Designing an antibody Fv against a HicB antitoxin

How can one antibody grip a surface that is partly acidic and partly oily? Charged groups need partners to repay the water they lose on burial, while hydrocarbon needs a close fit. This site, on a type II toxin-antitoxin system HicB family antitoxin from Legionellaceae, presents both across helix, strand and loop.

Target sequence: MNPMKLTAVIEQDEFGFSAYIEQISGINTQGDDLNEVRDNLKEALSIIADIKGIHDYKITKEVIIDKSSSIHQTSRES

Starting design: VH: EVQLVESGGGLVQPGGSLRLSCAASGYIFLLYSINWVRQAPGKGLEWVGRIHPSKGTTQYSGKFKGRFTISADTSKNTAYLQMNSLRAEDTAVYYCARGPMGSRGELDVWGQGTLVTVSS VL: DIQMTQSPSSLSASVGDRVTITCRSSQSVLKYNRNNYLEWYQQKPGKAPKLLIYKASILQSGVPSRFSGSGSGTDFTLTISSLQPEDFATYYCFQSLKIPLTFGQGTKVEIK

A model of the two together, with the target as the first chain:
């Protein structure tokens, strides 16, 4: 059987990063840099997947959304 | 309700040992750190150390390393503070407190504390 | 180690007063040029500390808006805009950037 293919969604704002797994609910984490939030997401995923009985999975896609640029563009242009 | 409850405090002689427990409930234990913080009577707060139960990694204030050991039993959602070679200056209320995963250290939930008295 | 120094060590104030407490760190607690790893805690006698503010300026859920934090790098301020009877307590700053994590010595806010 093929592993369950997962998408990591990473959102950046002025306070740092948050992340979740699109296909599995209950996996939400934070970090102050990109490497930290990736490491925290992988750790949270392994914990929640074990609780839910999901043992054959892989993150195959990562989407990064920069939410801070719309706020900063309007306030920091000058 | 997220809750931390310390236990195991009491009176102990200098040179003795004591193990404190921090029982956690109402959240997924493996997703957070557990920190130990102490407060001597009439004094300020002092961070002792922390454990990340998911990996078993620990960090200590250098003042306590070698005498104090932090551990966790993930099957019981419980962290421990093992204190050895106790001295009078270790007399304090000992709190456990929950912190986030990773390098952030804000302590958002605290137990009620347990008193350790080191006296002849 | 990062030393945290609070000022004043104690103060007396009346209900309704604006109260300002400062905290100075011996090294910068600013990371990524935007995140200050600095917290404020409130502690009432016989009780555990309560988180008020994290990352220097972010109010913890359930904390009244009269509390605010400001500052960056090494100099930080906790402000209570209009002191209430339940705010008479000891306040601690805390740096959470570098091991060992360290508290300030505390500031006791008392009834005048």
């Amino acid at each position: 059987m093929n592993p369950m293919k997962l998408t990591a969604v990473i959102e950046q704002d002025e306070f740092g990063f948050s992340a979740y797994i699109e296909q599995i609910s209950g996996i939400n984490t934070q970090g102050d840099d990109l490497n930290e939030v990736r490491d925290n997401l992988k750790e949270a995923l392994s914990i929640i997947a074990d609780i839910k009985g999901i043992h054959d999975y892989k993150i195959t896609k990562e989407v990064i959304i920069d939410k801070s640029s719309s706020i900063h563009q309007t306030s920091r242009e000058s | 309700e997220v809750q931390l409850v310390e236990s195991g405090g009491g009176l102990v002689q200098p040179g003795g040992s004591l193990r404190l427990s921090c029982a956690a409930s109402g959240y997924i234990f493996l997703l957070y750190s557990i920190n130990w913080v102490r407060q001597a009577p009439g004094k300020g707060l002092e961070w002792v150390g922390r454990i990340h139960p998911s990996k078993g990694t620990t960090q200590y204030s250098g003042k306590f390393k070698g005498r104090f050991t932090i551990s966790a039993d993930t099957s019981k959602n419980t962290a421990y503070l093992q204190m050895n070679s106790l001295r009078a200056e270790d007399t304090a209320v000992y709190y456990c407190a929950r912190g986030p995963m990773g390098s952030r250290g804000e302590l958002d939930v605290w137990g009620q504390g347990t008193l350790v008295t080191v006296s002849s | 180690d990062i030393q945290m120094t609070q000022s004043p060590s104690s103060l007396s104030a009346s209900v309704g007063d604006r109260v300002t407490i400062t905290c100075r760190s011996s090294q910068s607690v600013l990371k990524y040029n935007r995140n200050n790893y600095l917290e404020w805690y409130q502690q009432k006698p016989g009780k555990a500390p309560k988180l008020l503010i994290y990352k220097a300026s972010i109010l913890q859920s359930g904390v009244p808006s009269r509390f605010s934090g400001s500052g960056s790098g090494t100099d930080f301020t906790l402000t209570i805009s209009s002191l209430q009877p339940e705010d008479f307590a000891t306040y601690y700053c805390f740096q959470s950037l570098k091991i060992p994590l360290t508290f300030g010595q505390g500031t006791k806010v008392e009834i005048k």

All structures and binding outcomes here are computer predictions, not measurements. Residues are numbered sequentially along each chain, not by an antibody scheme. Each trial is compared with the current lead, initially the starting design.

1. Will the target be bound less tightly after heavy-chain p.Ile28Arg? Result: Yes, far less tightly, the model predicts. In CDR-H1, Ile28 rests against target Ile48; with arginine, no reliable complex emerges. A long, charged side chain probably suits this oily helix face poorly. The change is dropped.

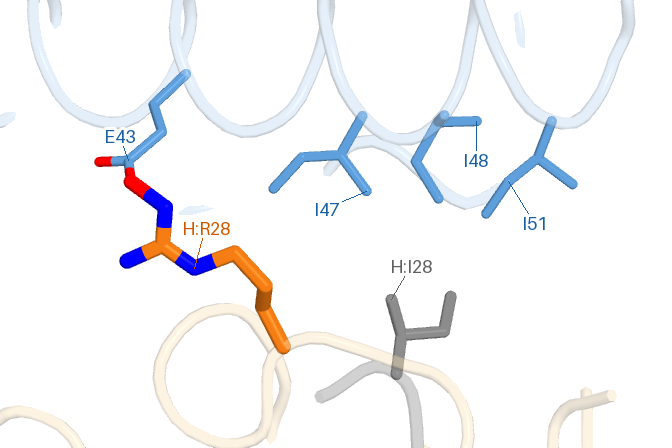
Heavy-chain p.Ile28Arg near target Glu43, Ile47, Ile48 and Ile51, with the old side chain gray, the new orange and the target blue. Only one of the repeated predictions is pictured each time, with dashes for its possible hydrogen bonds; the discussion ignores those that don't recur across predictions.

2. Does a variant with heavy-chain p.His52Lys and p.Gly102Asp and light-chain p.Lys31Arg gain or lose affinity? Result: It gains predicted affinity and becomes the current lead. Lys52 (CDR-H2) forms a salt bridge with target Glu43, and Arg31 (CDR-L1) with target Asp32 and Glu36, where neither predecessor holds a contact. In CDR-H3, glycine only grazes target Asn40, whereas Asp102 lies against it and hydrogen-bonds to the target's Gln30 backbone. Heavy-chain Ser103 and Arg104 lose hydrogen bonds. No single change can take the credit.

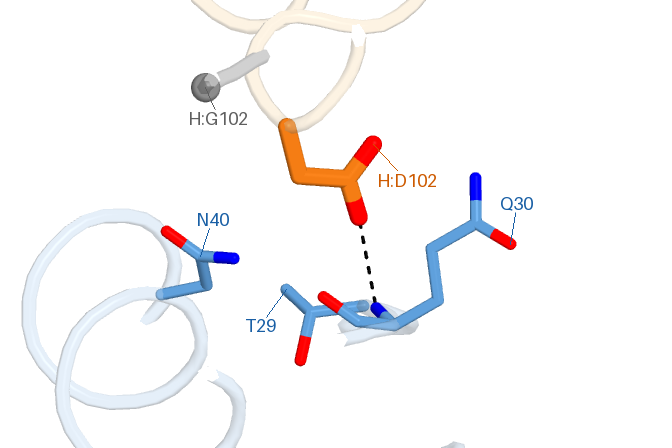
Heavy-chain p.Gly102Asp near target Thr29, Gln30 and Asn40, with the old binder laid onto the new pose.

3. If heavy-chain p.Lys52Tyr and p.Asp102Ala and light-chain p.Leu59Lys were the only differences, would binding remain the same? Result: No, it is expected to decrease. Tyr52 gives up the bridge to target Glu43, Ala102 cannot hydrogen-bond to target Gln30 as aspartate does, and position 59 (CDR-L2) stays out of contact. These losses may outweigh new bridges from heavy-chain Arg104. The lead stands.

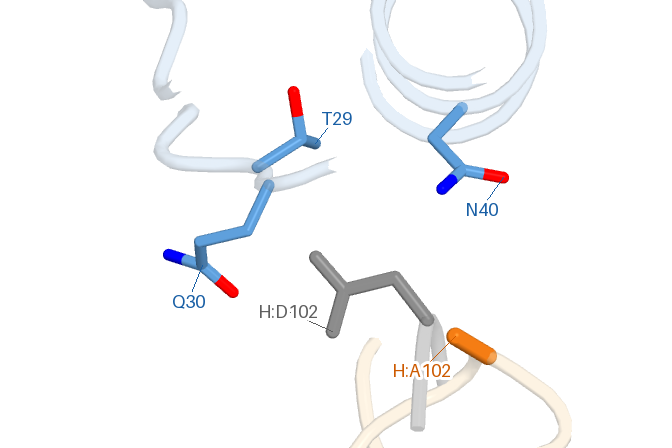
Heavy-chain p.Asp102Ala near target Thr29, Gln30 and Asn40.

4. Would light-chain p.Arg34Ile make the binder better? Result: Probably, yes, by prediction, and it is kept. This CDR-L1 position trades contact with target Gly16 for contact with target Phe15, whose ring plausibly prefers a nonpolar neighbor. Elsewhere, heavy-chain Arg104 gains a bridge to target Glu36, while heavy-chain Asp102 loses its backbone hydrogen bond.

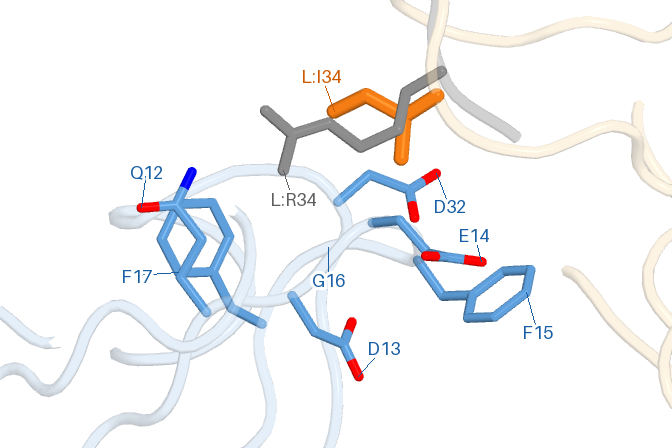
Light-chain p.Arg34Ile beside target residues Gln12 to Phe17 and Asp32.

5. Could light-chain p.Tyr37Asn weaken the interaction? Result: Yes, it likely weakens it greatly in the model. Tyr37 (CDR-L1) leans on target Asp32 and hydrogen-bonds to it. Asparagine, perhaps too short to reach, holds no contact, and heavy-chain Arg104 loses its bridge. Tyrosine stays.

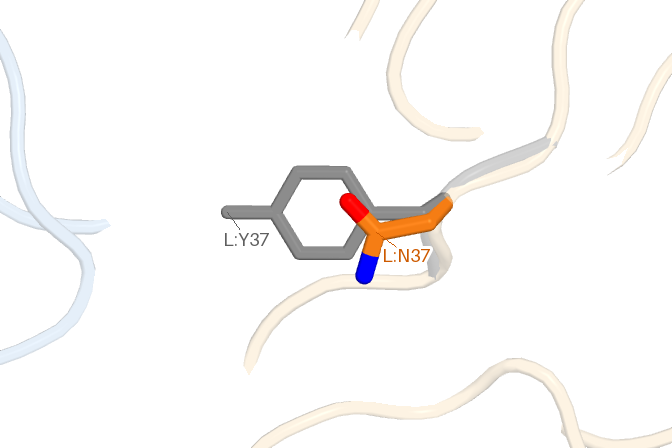
Light-chain p.Tyr37Asn, with the old binder laid onto the new pose and no target residue close enough to draw.

6. Hypothetically, would light-chain p.Tyr32Lys make binding worse or better? Result: Better, as computed, giving a new lead. In CDR-L1, tyrosine lies against target Asp32 and Asp33, whereas lysine forms a salt bridge with Asp33. Nothing else shifts, suggesting that this acidic loop rewards a positive charge over an aromatic ring.

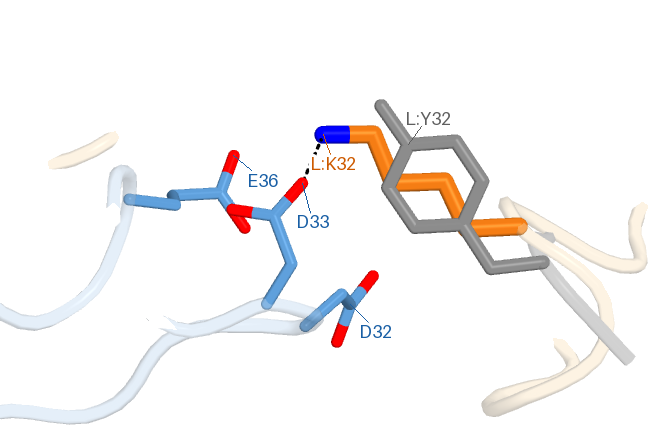
Light-chain p.Tyr32Lys near target Asp32, Asp33 and Glu36.

7. With light-chain Lys32 in place, will the target be bound less tightly after light-chain p.Tyr37Asn? Result: Yes, predicted binding is weaker. The hydrogen bond and packing with target Asp32 vanish again. Light-chain Asn35 picks up contact with that aspartate, apparently without compensating, and heavy-chain bonds to target Glu43 reshuffle. The lead is unchanged.

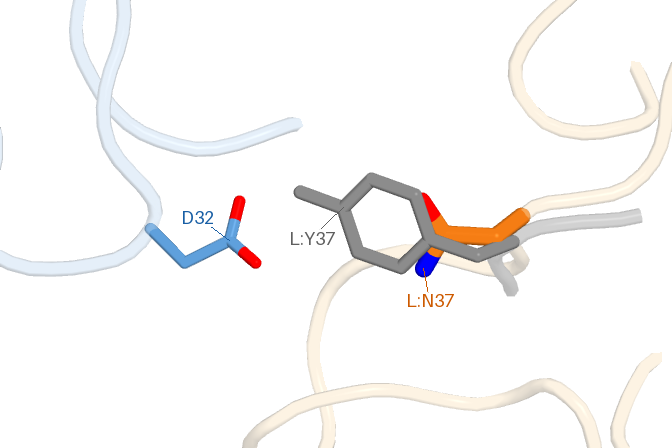
Light-chain p.Tyr37Asn near target Asp32.

8. Does the heavy-chain p.Pro53Ile variant gain or lose affinity? Result: Neither; predicted affinity is about the same. Neither side chain at this CDR-H2 position steadily touches the target, so the added hydrocarbon presumably has nothing to bury. Proline stays.

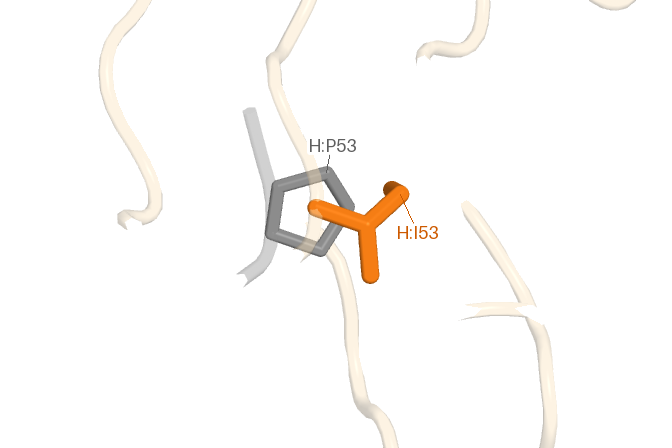
Heavy-chain p.Pro53Ile, with no target residue close enough to draw.

9. If only heavy-chain p.Leu107Phe and light-chain p.Tyr37Lys were introduced, would binding remain the same? Result: No, it is predicted to increase, and both are carried forward. Lys37 replaces tyrosine's hydrogen bond to target Asp32 with a salt bridge, offering reach and charge that asparagine lacks. Position 107 (CDR-H3) touches nothing on the target either way, but nearby heavy-chain Asp102 gains hydrogen bonds to target Gln30 and contact with Thr29. Phenylalanine may therefore help indirectly; the two effects cannot be separated.

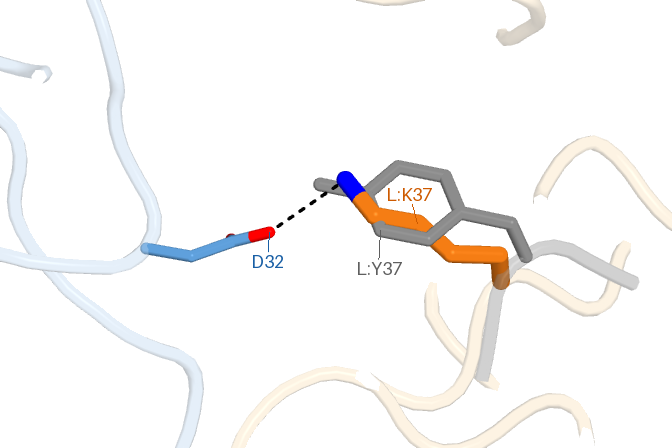
Light-chain p.Tyr37Lys near target Asp32.

10. Would heavy-chain p.Leu31Met and p.Lys55Glu with light-chain p.Arg31Pro make the binder better? Result: Probably not; the prediction looks far worse, with no trustworthy docking. In the lead, Leu31 (CDR-H1) covers target Ala44, Ile47 and Ile48, Lys55 (CDR-H2) brushes target Glu43, and Arg31 bridges target Asp32 and Glu36. Altered packing, charge repulsion or proline's inability to form those bridges could each be responsible. All are discarded.

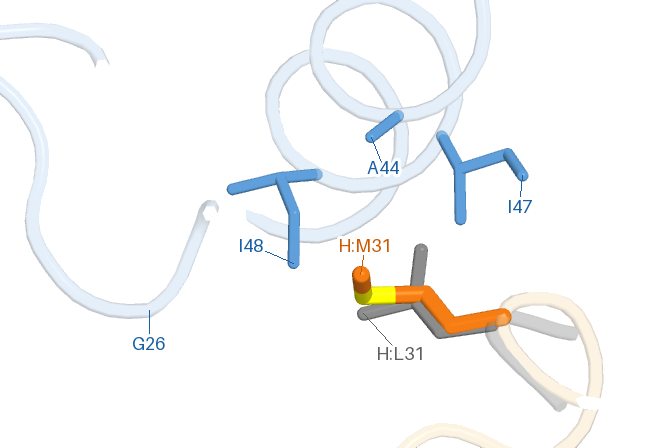
Heavy-chain p.Leu31Met near target Gly26, Ala44, Ile47 and Ile48, with the variant laid onto the earlier pose.

11. Could light-chain p.Ile99Asp weaken the interaction? Result: Unlikely; modelled binding stays similar. This CDR-L3 position has no lasting target contact before or after. Heavy-chain Lys52 loses its bridge to target Glu43, suggesting that bridge is not essential. The change is not kept.

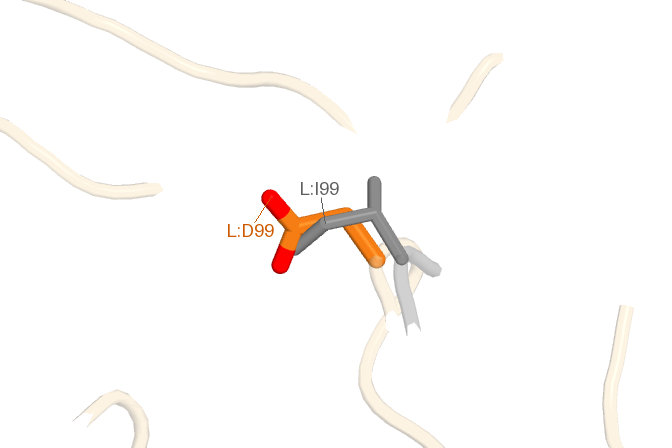
Light-chain p.Ile99Asp, with no target residue close enough to draw.

12. Hypothetically, would heavy-chain p.Lys52Arg make binding worse or better? Result: Neither, as predicted. Both side chains form a salt bridge with target Glu43, so either long, positive residue seems to serve. Lysine stays.

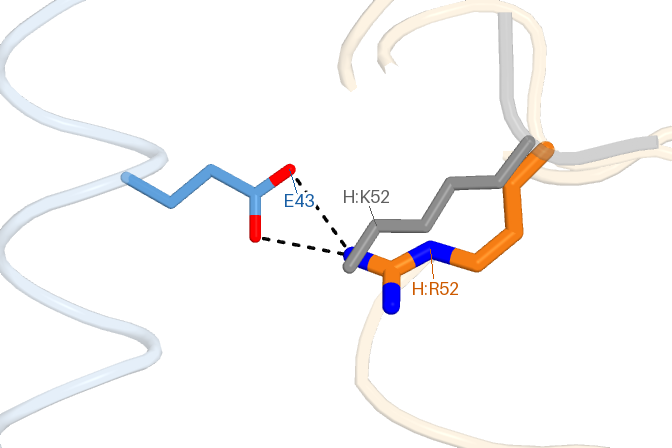
Heavy-chain p.Lys52Arg near target Glu43.

13. Will the target be bound less tightly after heavy-chain p.Ile28Thr and p.Asp102Met with light-chain p.Arg31Lys? Result: Yes, much less tightly in the model. Thr28, like isoleucine in the lead, only skims the target helix, and Lys31 keeps both of arginine's bridges. Met102 abandons the hydrogen bonds to target Gln30 and lies against Asn40 and Glu43. That loss is the likeliest cause, though it is not isolated. The lead stands.

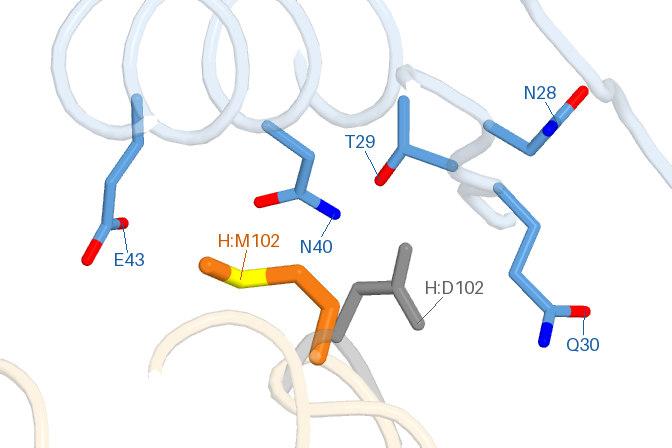
Heavy-chain p.Asp102Met near target Asn28, Thr29, Gln30, Asn40 and Glu43.

14. Does the light-chain p.Lys32Tyr variant gain or lose affinity? Result: It loses a great deal of predicted affinity. Tyrosine still touches target Asp32 and Asp33 but cannot keep lysine's bridges to Asp33 and Glu36. Light-chain Ile34 also loses its hold on target Glu14, Phe15 and Gly16, so Lys32 may help seat the whole loop. Lysine is retained.

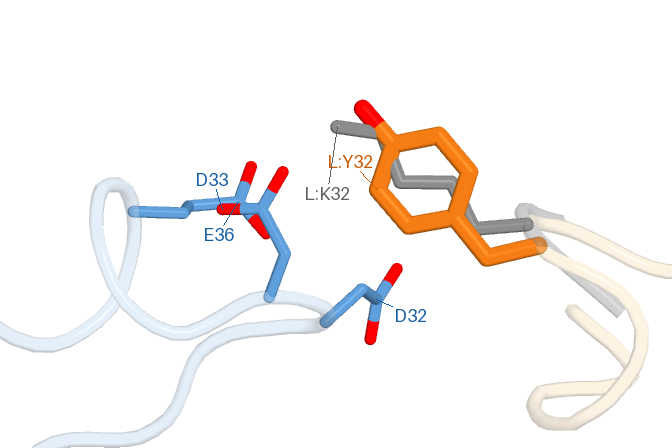
Light-chain p.Lys32Tyr near target Asp32, Asp33 and Glu36.

15. If heavy-chain p.Ile28Thr and light-chain p.Asn33Gly were the only differences, would binding remain the same? Result: Yes, about the same by computation. Thr28 grazes target Ile48 and Ile51 much as isoleucine does, and position 33 (CDR-L1) stays clear of the target. This suggests that threonine is not the main problem in trial 13. Neither change is kept.

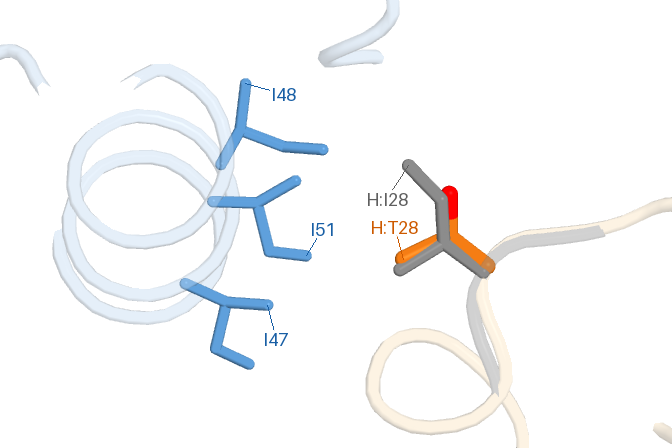
Heavy-chain p.Ile28Thr near target Ile47, Ile48 and Ile51.

The best design comes from trial 9 and is predicted to bind far better than the start, with a confidently modelled interface. It carries heavy-chain p.His52Lys, p.Gly102Asp and p.Leu107Phe, and light-chain p.Lys31Arg, p.Tyr32Lys, p.Arg34Ile and p.Tyr37Lys.

Final design: VH: EVQLVESGGGLVQPGGSLRLSCAASGYIFLLYSINWVRQAPGKGLEWVGRIKPSKGTTQYSGKFKGRFTISADTSKNTAYLQMNSLRAEDTAVYYCARGPMDSRGEFDVWGQGTLVTVSS VL: DIQMTQSPSSLSASVGDRVTITCRSSQSVLRKNINNKLEWYQQKPGKAPKLLIYKASILQSGVPSRFSGSGSGTDFTLTISSLQPEDFATYYCFQSLKIPLTFGQGTKVEIK

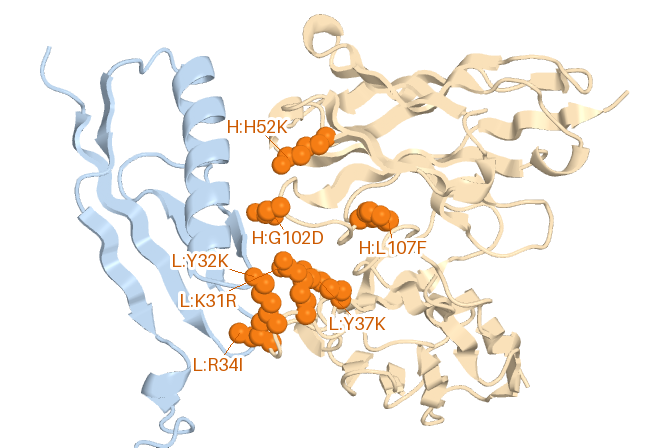
The final complex, with the target pale blue, the binder pale orange and side chains that differ from the start as orange spheres.

What does this target want? The predictions favor long, positive side chains at light-chain 31, 32 and 37, facing target Asp32, Asp33 and Glu36, with the clearest evidence for Lys32. They favor nonpolar light-chain Ile34 against target Phe15, which light-chain Ile58 also touches. The best model places heavy-chain Asp102 in hydrogen bonds with target Gln30, and heavy-chain Leu30, Leu31 and Met101 on the helix face around target Ile47. Lysine or arginine serves at heavy-chain 52, opposite target Glu43.

The predictions argue against arginine at heavy-chain 28, asparagine at light-chain 37 and tyrosine at light-chain 32. Less certainly, since these changes come in combinations, they disfavor nonpolar residues at heavy-chain 102 and the grouping of heavy-chain Met31 and Glu55 with light-chain Pro31.